# Replacements in a minibinder for a Streptomyces glycan-binding domain protein

The target is a NADase-type glycan-binding domain-containing protein from Streptomyces, possibly a single domain of it. Its site consists mostly of loops bearing nonpolar, polar and charged side chains.

Target sequence: MNTAWSAARDHFAKRAQVTPDSAEASRSFDGHPPKVLFDKINNSWWGPGVSQSADGKWIEARFKEPTRLLDILITSGISTKASDLSEAALPHRMDAIIITADGKQTTRQITLDQVSGPQQRKFRAQNVVSVRFVIRSAFNVGADKQVSMAEIEFFTRAATSGT

Starting binder, 86 residues: MSKEIEKLFKKLEKEKKNDKIAKLLNRLHLQVSSEMYYEGKSEKEEKKASKEIFKFMKIVSDNADNPKFDFQKGLKEFKKKLKKIL

The predicted pose of the binder on its target:
Amino acid sequence: MNTAWSAARDHFAKRAQVTPDSAEASRSFDGHPPKVLFDKINNSWWGPGVSQSADGKWIEARFKEPTRLLDILITSGISTKASDLSEAALPHRMDAIIITADGKQTTRQITLDQVSGPQQRKFRAQNVVSVRFVIRSAFNVGADKQVSMAEIEFFTRAATSGT
Amino acid sequence: MSKEIEKLFKKLEKEKKNDKIAKLLNRLHLQVSSEMYYEGKSEKEEKKASKEIFKFMKIVSDNADNPKFDFQKGLKEFKKKLKKIL
């Protein structure tokens, strides 16, 4: 039942997605580049191409213009399907390094849950030119698994109707 | 070739279901990528190995419904090619 989602949608009716202009990663598993994180395709995912820990591996999103951010949605793993969650290691903690148009850098910790599907986090920042997500720890680590993410979505304030 | 890669080839030799073969090939790809990274291989060397793995994945996928496809012969040839790269 999606009653909680319906209420959340009504609360966030004033959000619009903003897509980064480009993406980069410290390393990418071949065939799984960081750009797939921002393409809204459920069967595509990024991973660093190393098993075990991904501590220190990162993805960076760059925006074409200084951007206001309000929220992010992060989908861990290789898809949105609950049945696929065990196929990958999942990010637990990440540092989000934010660069603003004036060149200042701030860092925020993001803590994720071991769940399928999008996880919403508040992510308020002004004049953002880039965000780098640095993986610090993971769930479900194993020799046959890599830390994977399927989607990262950025949200800004939507224009009001009629203005 | 590492013990972990040899184990994956042994599992592939016994597997008959196409979806499980695909999963094992994906696991093989990760194992190869990870080992080459920690051995200090170049990006060019890693892409060469990935190319061979992608080629074999495509061969298997293209022949999923082909009763004349000799998977064991293809796997053996693929293992030989991959071993020369690693």

Every structure and binding outcome here is a prediction from a modeled interface, not a measurement. Each round is compared with the parent sequence, the best design up to that point.

## Q31M

Binder Gln31, on helix 2, only grazes target Ala143. What does methionine do there?

It is predicted to improve binding, and Q31M joins the parent sequence. Met31 rests against target Asp144, although binder Ser50 loses contact with target Asp30. The flexible, nonpolar side chain probably fits this loop more closely.

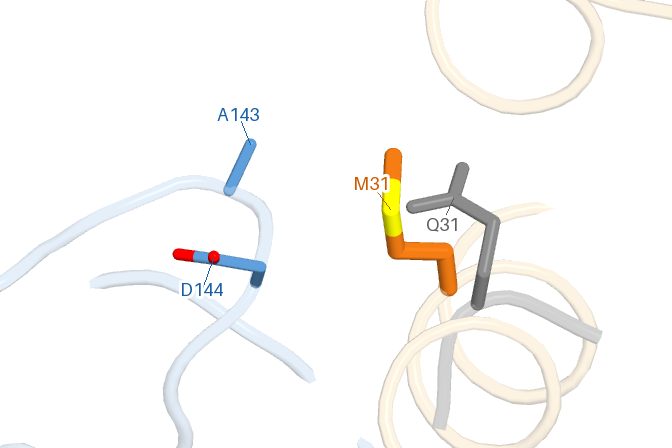
Q31M beside target Ala143 and Asp144, with the old side chain gray, the new one orange and target residues blue. Dashes in these pictures mark polar contacts in a single prediction; the discussion ignores those that don't recur across predictions.

## Y38F

Binder Tyr38, on helix 2, leans on target Val50. How does phenylalanine, which lacks the hydroxyl, compare?

The variant ranks lower. Phe38 still meets Val50, so the contacts do not explain the loss.

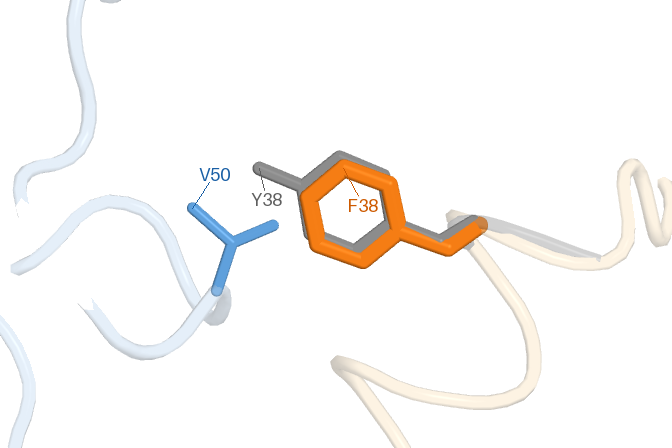
Y38F beside target Val50.

## L30Y/S33A/S34A

On helix 2, binder Leu30 nestles among target Phe29, Gly49, Val50, Asp144, Lys145 and Gln146. Binder Ser33 skims target Arg27, Phe29 and Gly49, while binder Ser34 touches target Val50 and hydrogen-bonds to Ser51. What follows from a tyrosine and two alanines?

Together they are expected to reduce affinity. The binder shifts, with Tyr30 reaching target Trp45 and Ala88 and bonding to the backbones of Glu87 and Gln146. Ala34 holds target Ser51 only through its own backbone, and binder Arg27 loses its salt bridge to target Asp144. Tyrosine's bulk may force the move, but its effect is not isolated.

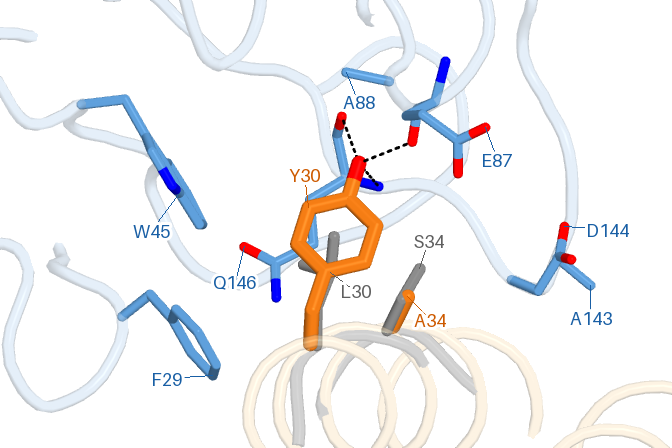
L30Y and S34A, with the old binder laid onto the new pose, near target Phe29, Trp45, Glu87 and Gln146.

## L30I

Binder Leu30 spans the target loops carrying Phe29, Val50 and Lys145. Does its isomer isoleucine behave differently?

The ranking is essentially unchanged, and the parent sequence keeps leucine. Ile30 retains target Phe29 and Asp144 through Gln146 but loses Gly49 and Val50. Similar size and hydrophobicity may be enough here.

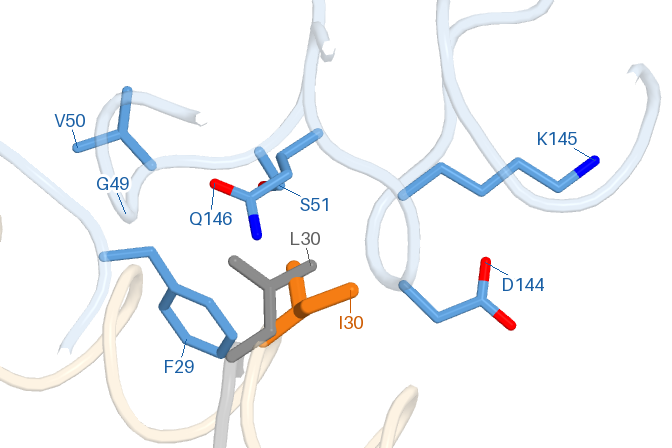
L30I among target Phe29, Gly49, Val50, Asp144, Lys145 and Gln146.

## S34N

Binder Ser34 hydrogen-bonds to both the backbone and side chain of target Ser51. What happens with asparagine?

Predicted binding stays about level, so serine remains. Asn34 keeps the backbone bond and the contact with target Val50, but not the side-chain bond. A compact amide seems an adequate substitute for the hydroxyl.

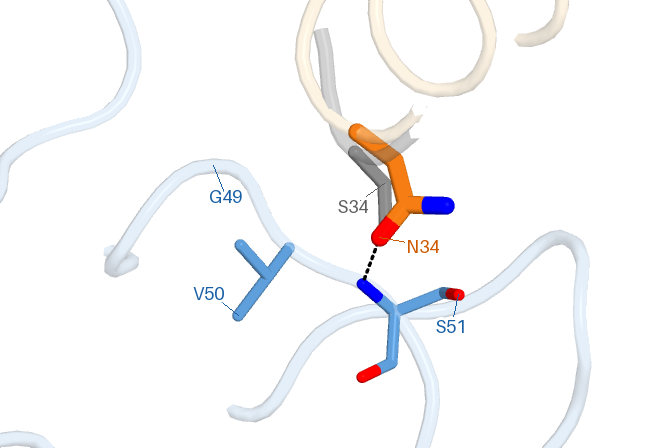
S34N beside target Gly49, Val50 and Ser51.

## L30S/E46M/F54M

Binder Leu30 sits between target loops. On helix 3, Glu46 forms a salt bridge with target Arg27 and Phe54 lies against target Asp30. How do a serine and two methionines fare?

This design is far less likely to bind, by the model, and cannot be placed reliably on the target. Removing a central hydrophobic side chain along with a salt bridge is a plausible cause, though no single replacement can be blamed.

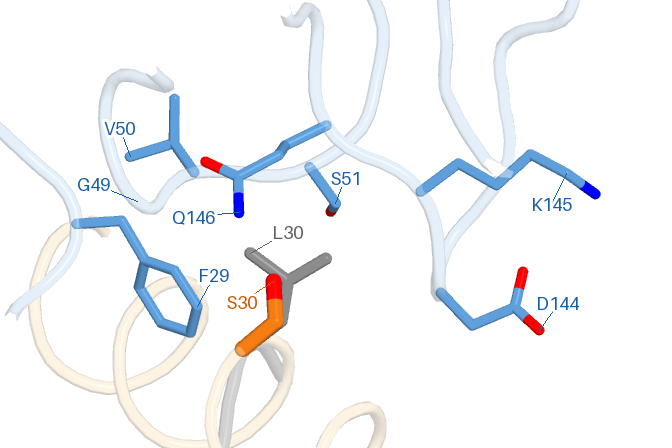
L30S, with the variant laid onto the earlier pose, near target Phe29, Val50 and Lys145.

## S33A

Binder Ser33 makes only glancing contact with target Arg27, Phe29 and Gly49. Does trimming it to alanine matter?

The variant ranks about the same and is not kept. Ala33 brushes the same residues, suggesting that the hydroxyl contributes little.

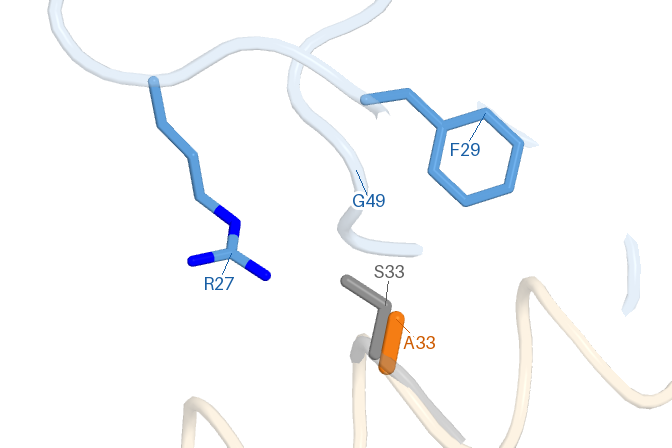
S33A near target Arg27, Phe29 and Gly49.

## M31E

Binder Met31 rests on target Asp144. What is the effect of glutamate?

The replacement is predicted to impair binding. Glu31 loses Asp144 and merely skims target Ala143, and new contacts between binder Tyr38 and target Gln52 do not compensate. Repulsion between the two carboxylates is a likely reason.

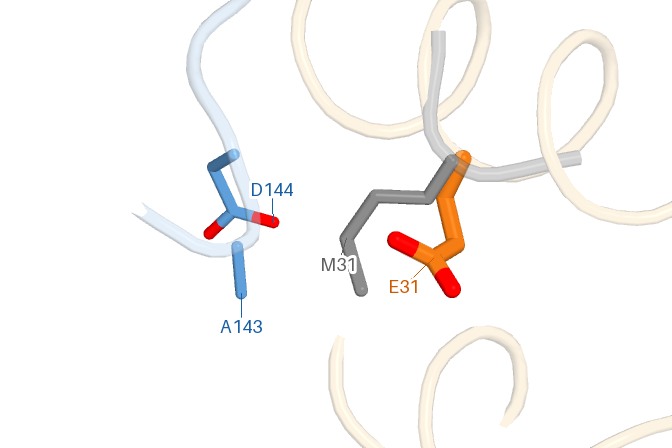
M31E beside target Ala143 and Asp144.

## Y37G

Binder Tyr37, on helix 2, lies across target Arg27, Val50 and Lys57, hydrogen-bonding to the last. What if it becomes glycine?

Expected affinity falls. Gly37 scarcely reaches target Arg27, while binder Leu30 and Met31 lose target Val50 and Asp144, respectively. The ring probably supplies contact surface and steadies its neighbors.

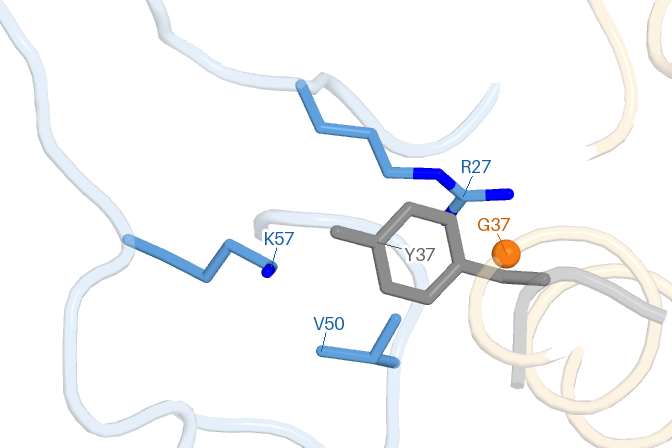
Y37G near target Arg27, Val50 and Lys57.

## Y38D

The ring of binder Tyr38 meets target Val50. How does aspartate do in its place?

It ranks lower. Asp38 makes no lasting target contact, and a short, charged side chain is presumably a poor partner for valine. Since phenylalanine also falls short, a ring alone does not account for the preference for tyrosine.

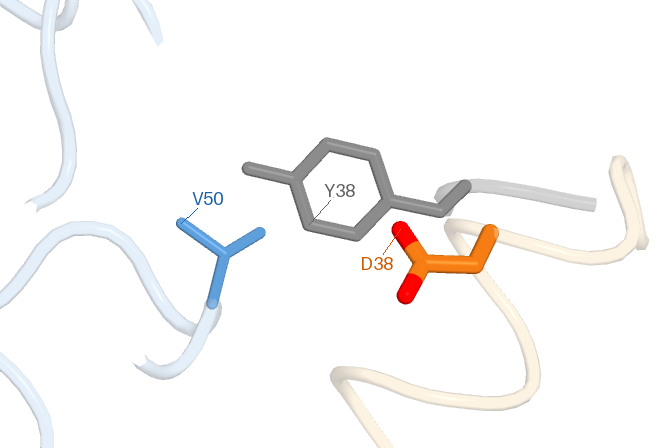
Y38D beside target Val50.

## F54K

Binder Phe54 presses against target Asp30. What does lysine change?

F54K is expected to enhance affinity and is carried forward. Lys54 forms a salt bridge with Asp30, whose negative charge probably suits an amine better than an aromatic ring.

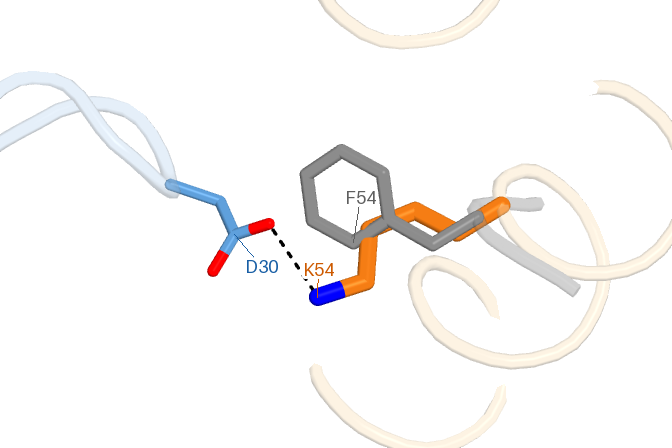
F54K beside target Asp30.

## S34Q

Binder Ser34 touches target Val50 and bonds to Ser51. How does the longer glutamine compare?

The model makes this variant less likely to bind. Gln34 keeps those interactions and adds a backbone hydrogen bond with target Gly49, so the contacts leave the result unexplained. A side chain longer than serine or asparagine may be harder to accommodate.

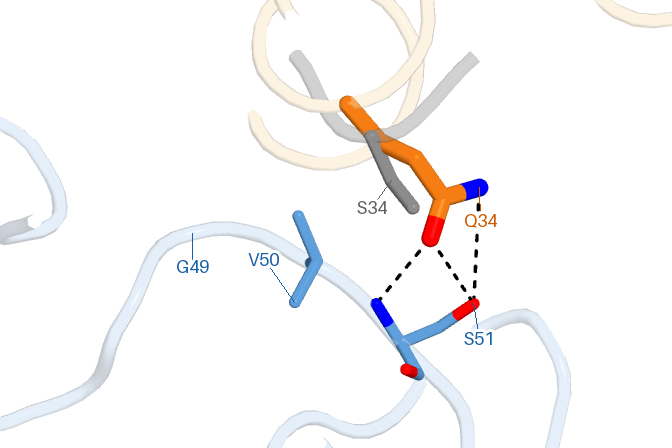
S34Q beside target Gly49, Val50 and Ser51.

## Y37K

Binder Tyr37 covers target Arg27, Val50 and Lys57. What does lysine do at this position?

It is predicted to impair binding. Lys37 still reaches target Arg27 and Val50, but loses Lys57 and puts its positive charge near the arginine. Taken with the glycine result, this suggests a need for uncharged bulk.

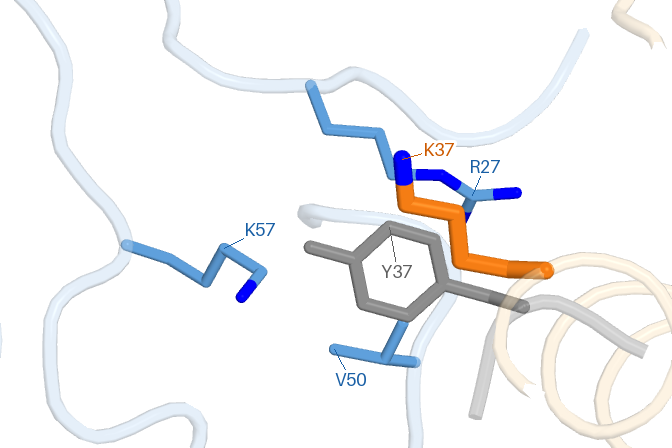
Y37K near target Arg27, Val50 and Lys57.

## S33I

In the current parent sequence, binder Ser33 touches target Phe29 and hydrogen-bonds to target Arg27 and the Gly49 backbone. What comes of isoleucine?

The design ranks higher and becomes the parent sequence. Ile33 gives up the hydrogen bonds and sits against Phe29. Because alanine changes little, the gain likely comes from more nonpolar surface against the ring.

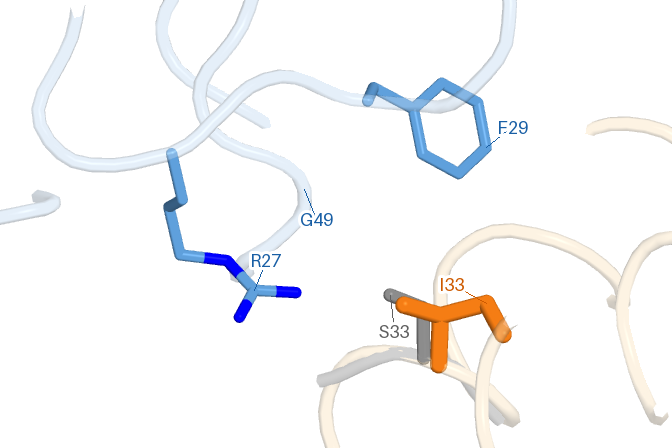
S33I near target Arg27, Phe29 and Gly49.

## L30I/S34N/K68D

Binder Leu30 lies among the target loops, Ser34 bonds to target Ser51, and Lys68, in a binder loop, has no stable target contact. What happens when they become isoleucine, asparagine and aspartate?

The combination is predicted to improve binding, and all three are kept. Ile30 holds all of leucine's partners, and Asn34 bonds to both backbone and side chain of Ser51. Binder Lys23 gains contact with target Glu87, and Lys54 adds a bond to the target Asp30 backbone, while Asp68 finds no steady partner. L30I and S34N are each neutral in an earlier parent sequence, so the gain could reflect their pairing, their new surroundings or an indirect effect of K68D.

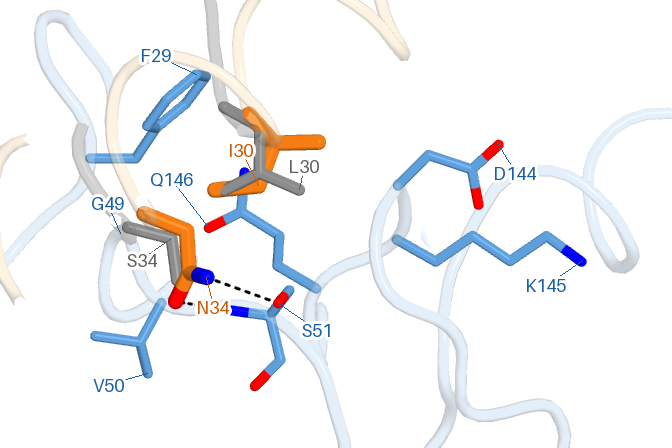
L30I and S34N among target Phe29, Val50, Ser51, Asp144 and Lys145.

## K23M/R27K/S50A

On helix 2, binder Lys23 touches target Glu87, and binder Arg27 forms a salt bridge with it while lying near target Asp144 and Lys145. Binder Ser50, on helix 3, meets target Asp30. How do methionine, lysine and alanine fare?

The variant ranks far lower. Met23 hardly reaches Glu87, and Lys27 pairs with Asp144 instead. Ala50 still meets Asp30, but binder Lys54 loses its bond to that residue's backbone. Releasing Glu87 may be the main cost, though the replacements are not tested separately.

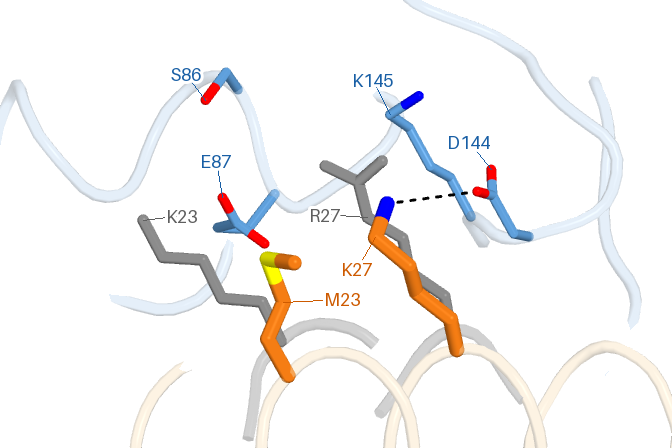
R27K and K23M near target Ser86, Glu87, Asp144 and Lys145.

## K54M

Binder Lys54 holds target Asp30 through a salt bridge and a hydrogen bond to its backbone. What about methionine, which is similar in length but uncharged?

K54M is expected to reduce affinity, so lysine stays. Met54 touches Asp30 but makes neither bond. As with phenylalanine, contact alone seems worth less than a complementary charge.

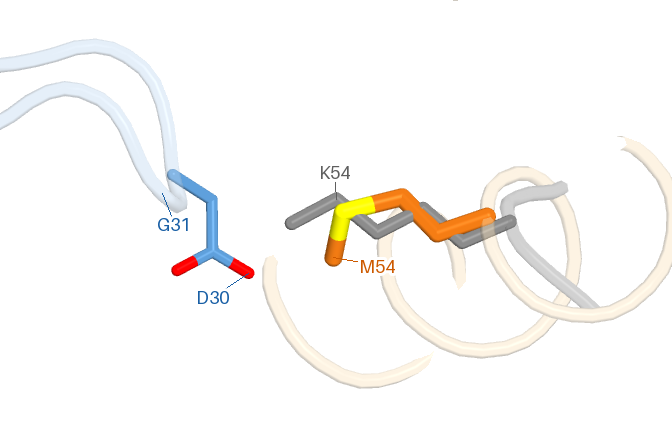
K54M beside target Asp30 and Gly31.

## Q31M/F54K/S33I/L30I/S34N/K68D

The best design comes from the L30I/S34N/K68D round and also carries Q31M, F54K and S33I. It ranks far higher than the start, and its interface is predicted with confidence.

Final sequence: MSKEIEKLFKKLEKEKKNDKIAKLLNRLHIMVINEMYYEGKSEKEEKKASKEIKKFMKIVSDNADNPDFDFQKGLKEFKKKLKKIL

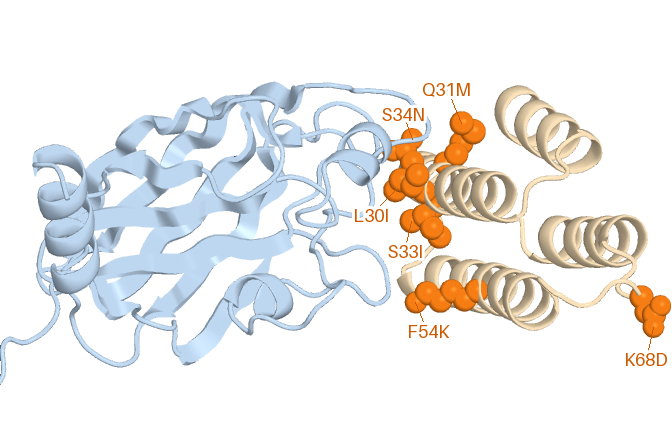
The final complex, with the target pale blue, the binder pale orange and side chains that differ from the start as orange spheres.

The predictions favor a largely nonpolar face on binder helix 2: leucine or isoleucine at 30 between the target loops, methionine at 31 against target Ala143 and Asp144, and isoleucine at 33 against target Phe29. Binder position 34 suits serine or asparagine, bonding to target Ser51, and tyrosines at 37 and 38 cover target Val50.

Around this face they favor complementary charges, most clearly binder Lys54 against target Asp30. Binder Glu46 opposite target Arg27, and binder Lys23 and Arg27 near target Glu87, also appear worth keeping, although that evidence comes from combined replacements.

In the binder, the predictions argue against glutamate at 31, glutamine at 34, glycine or lysine at 37, phenylalanine or aspartate at 38, nonpolar residues at 54 and, less certainly, a much larger or smaller side chain at 30.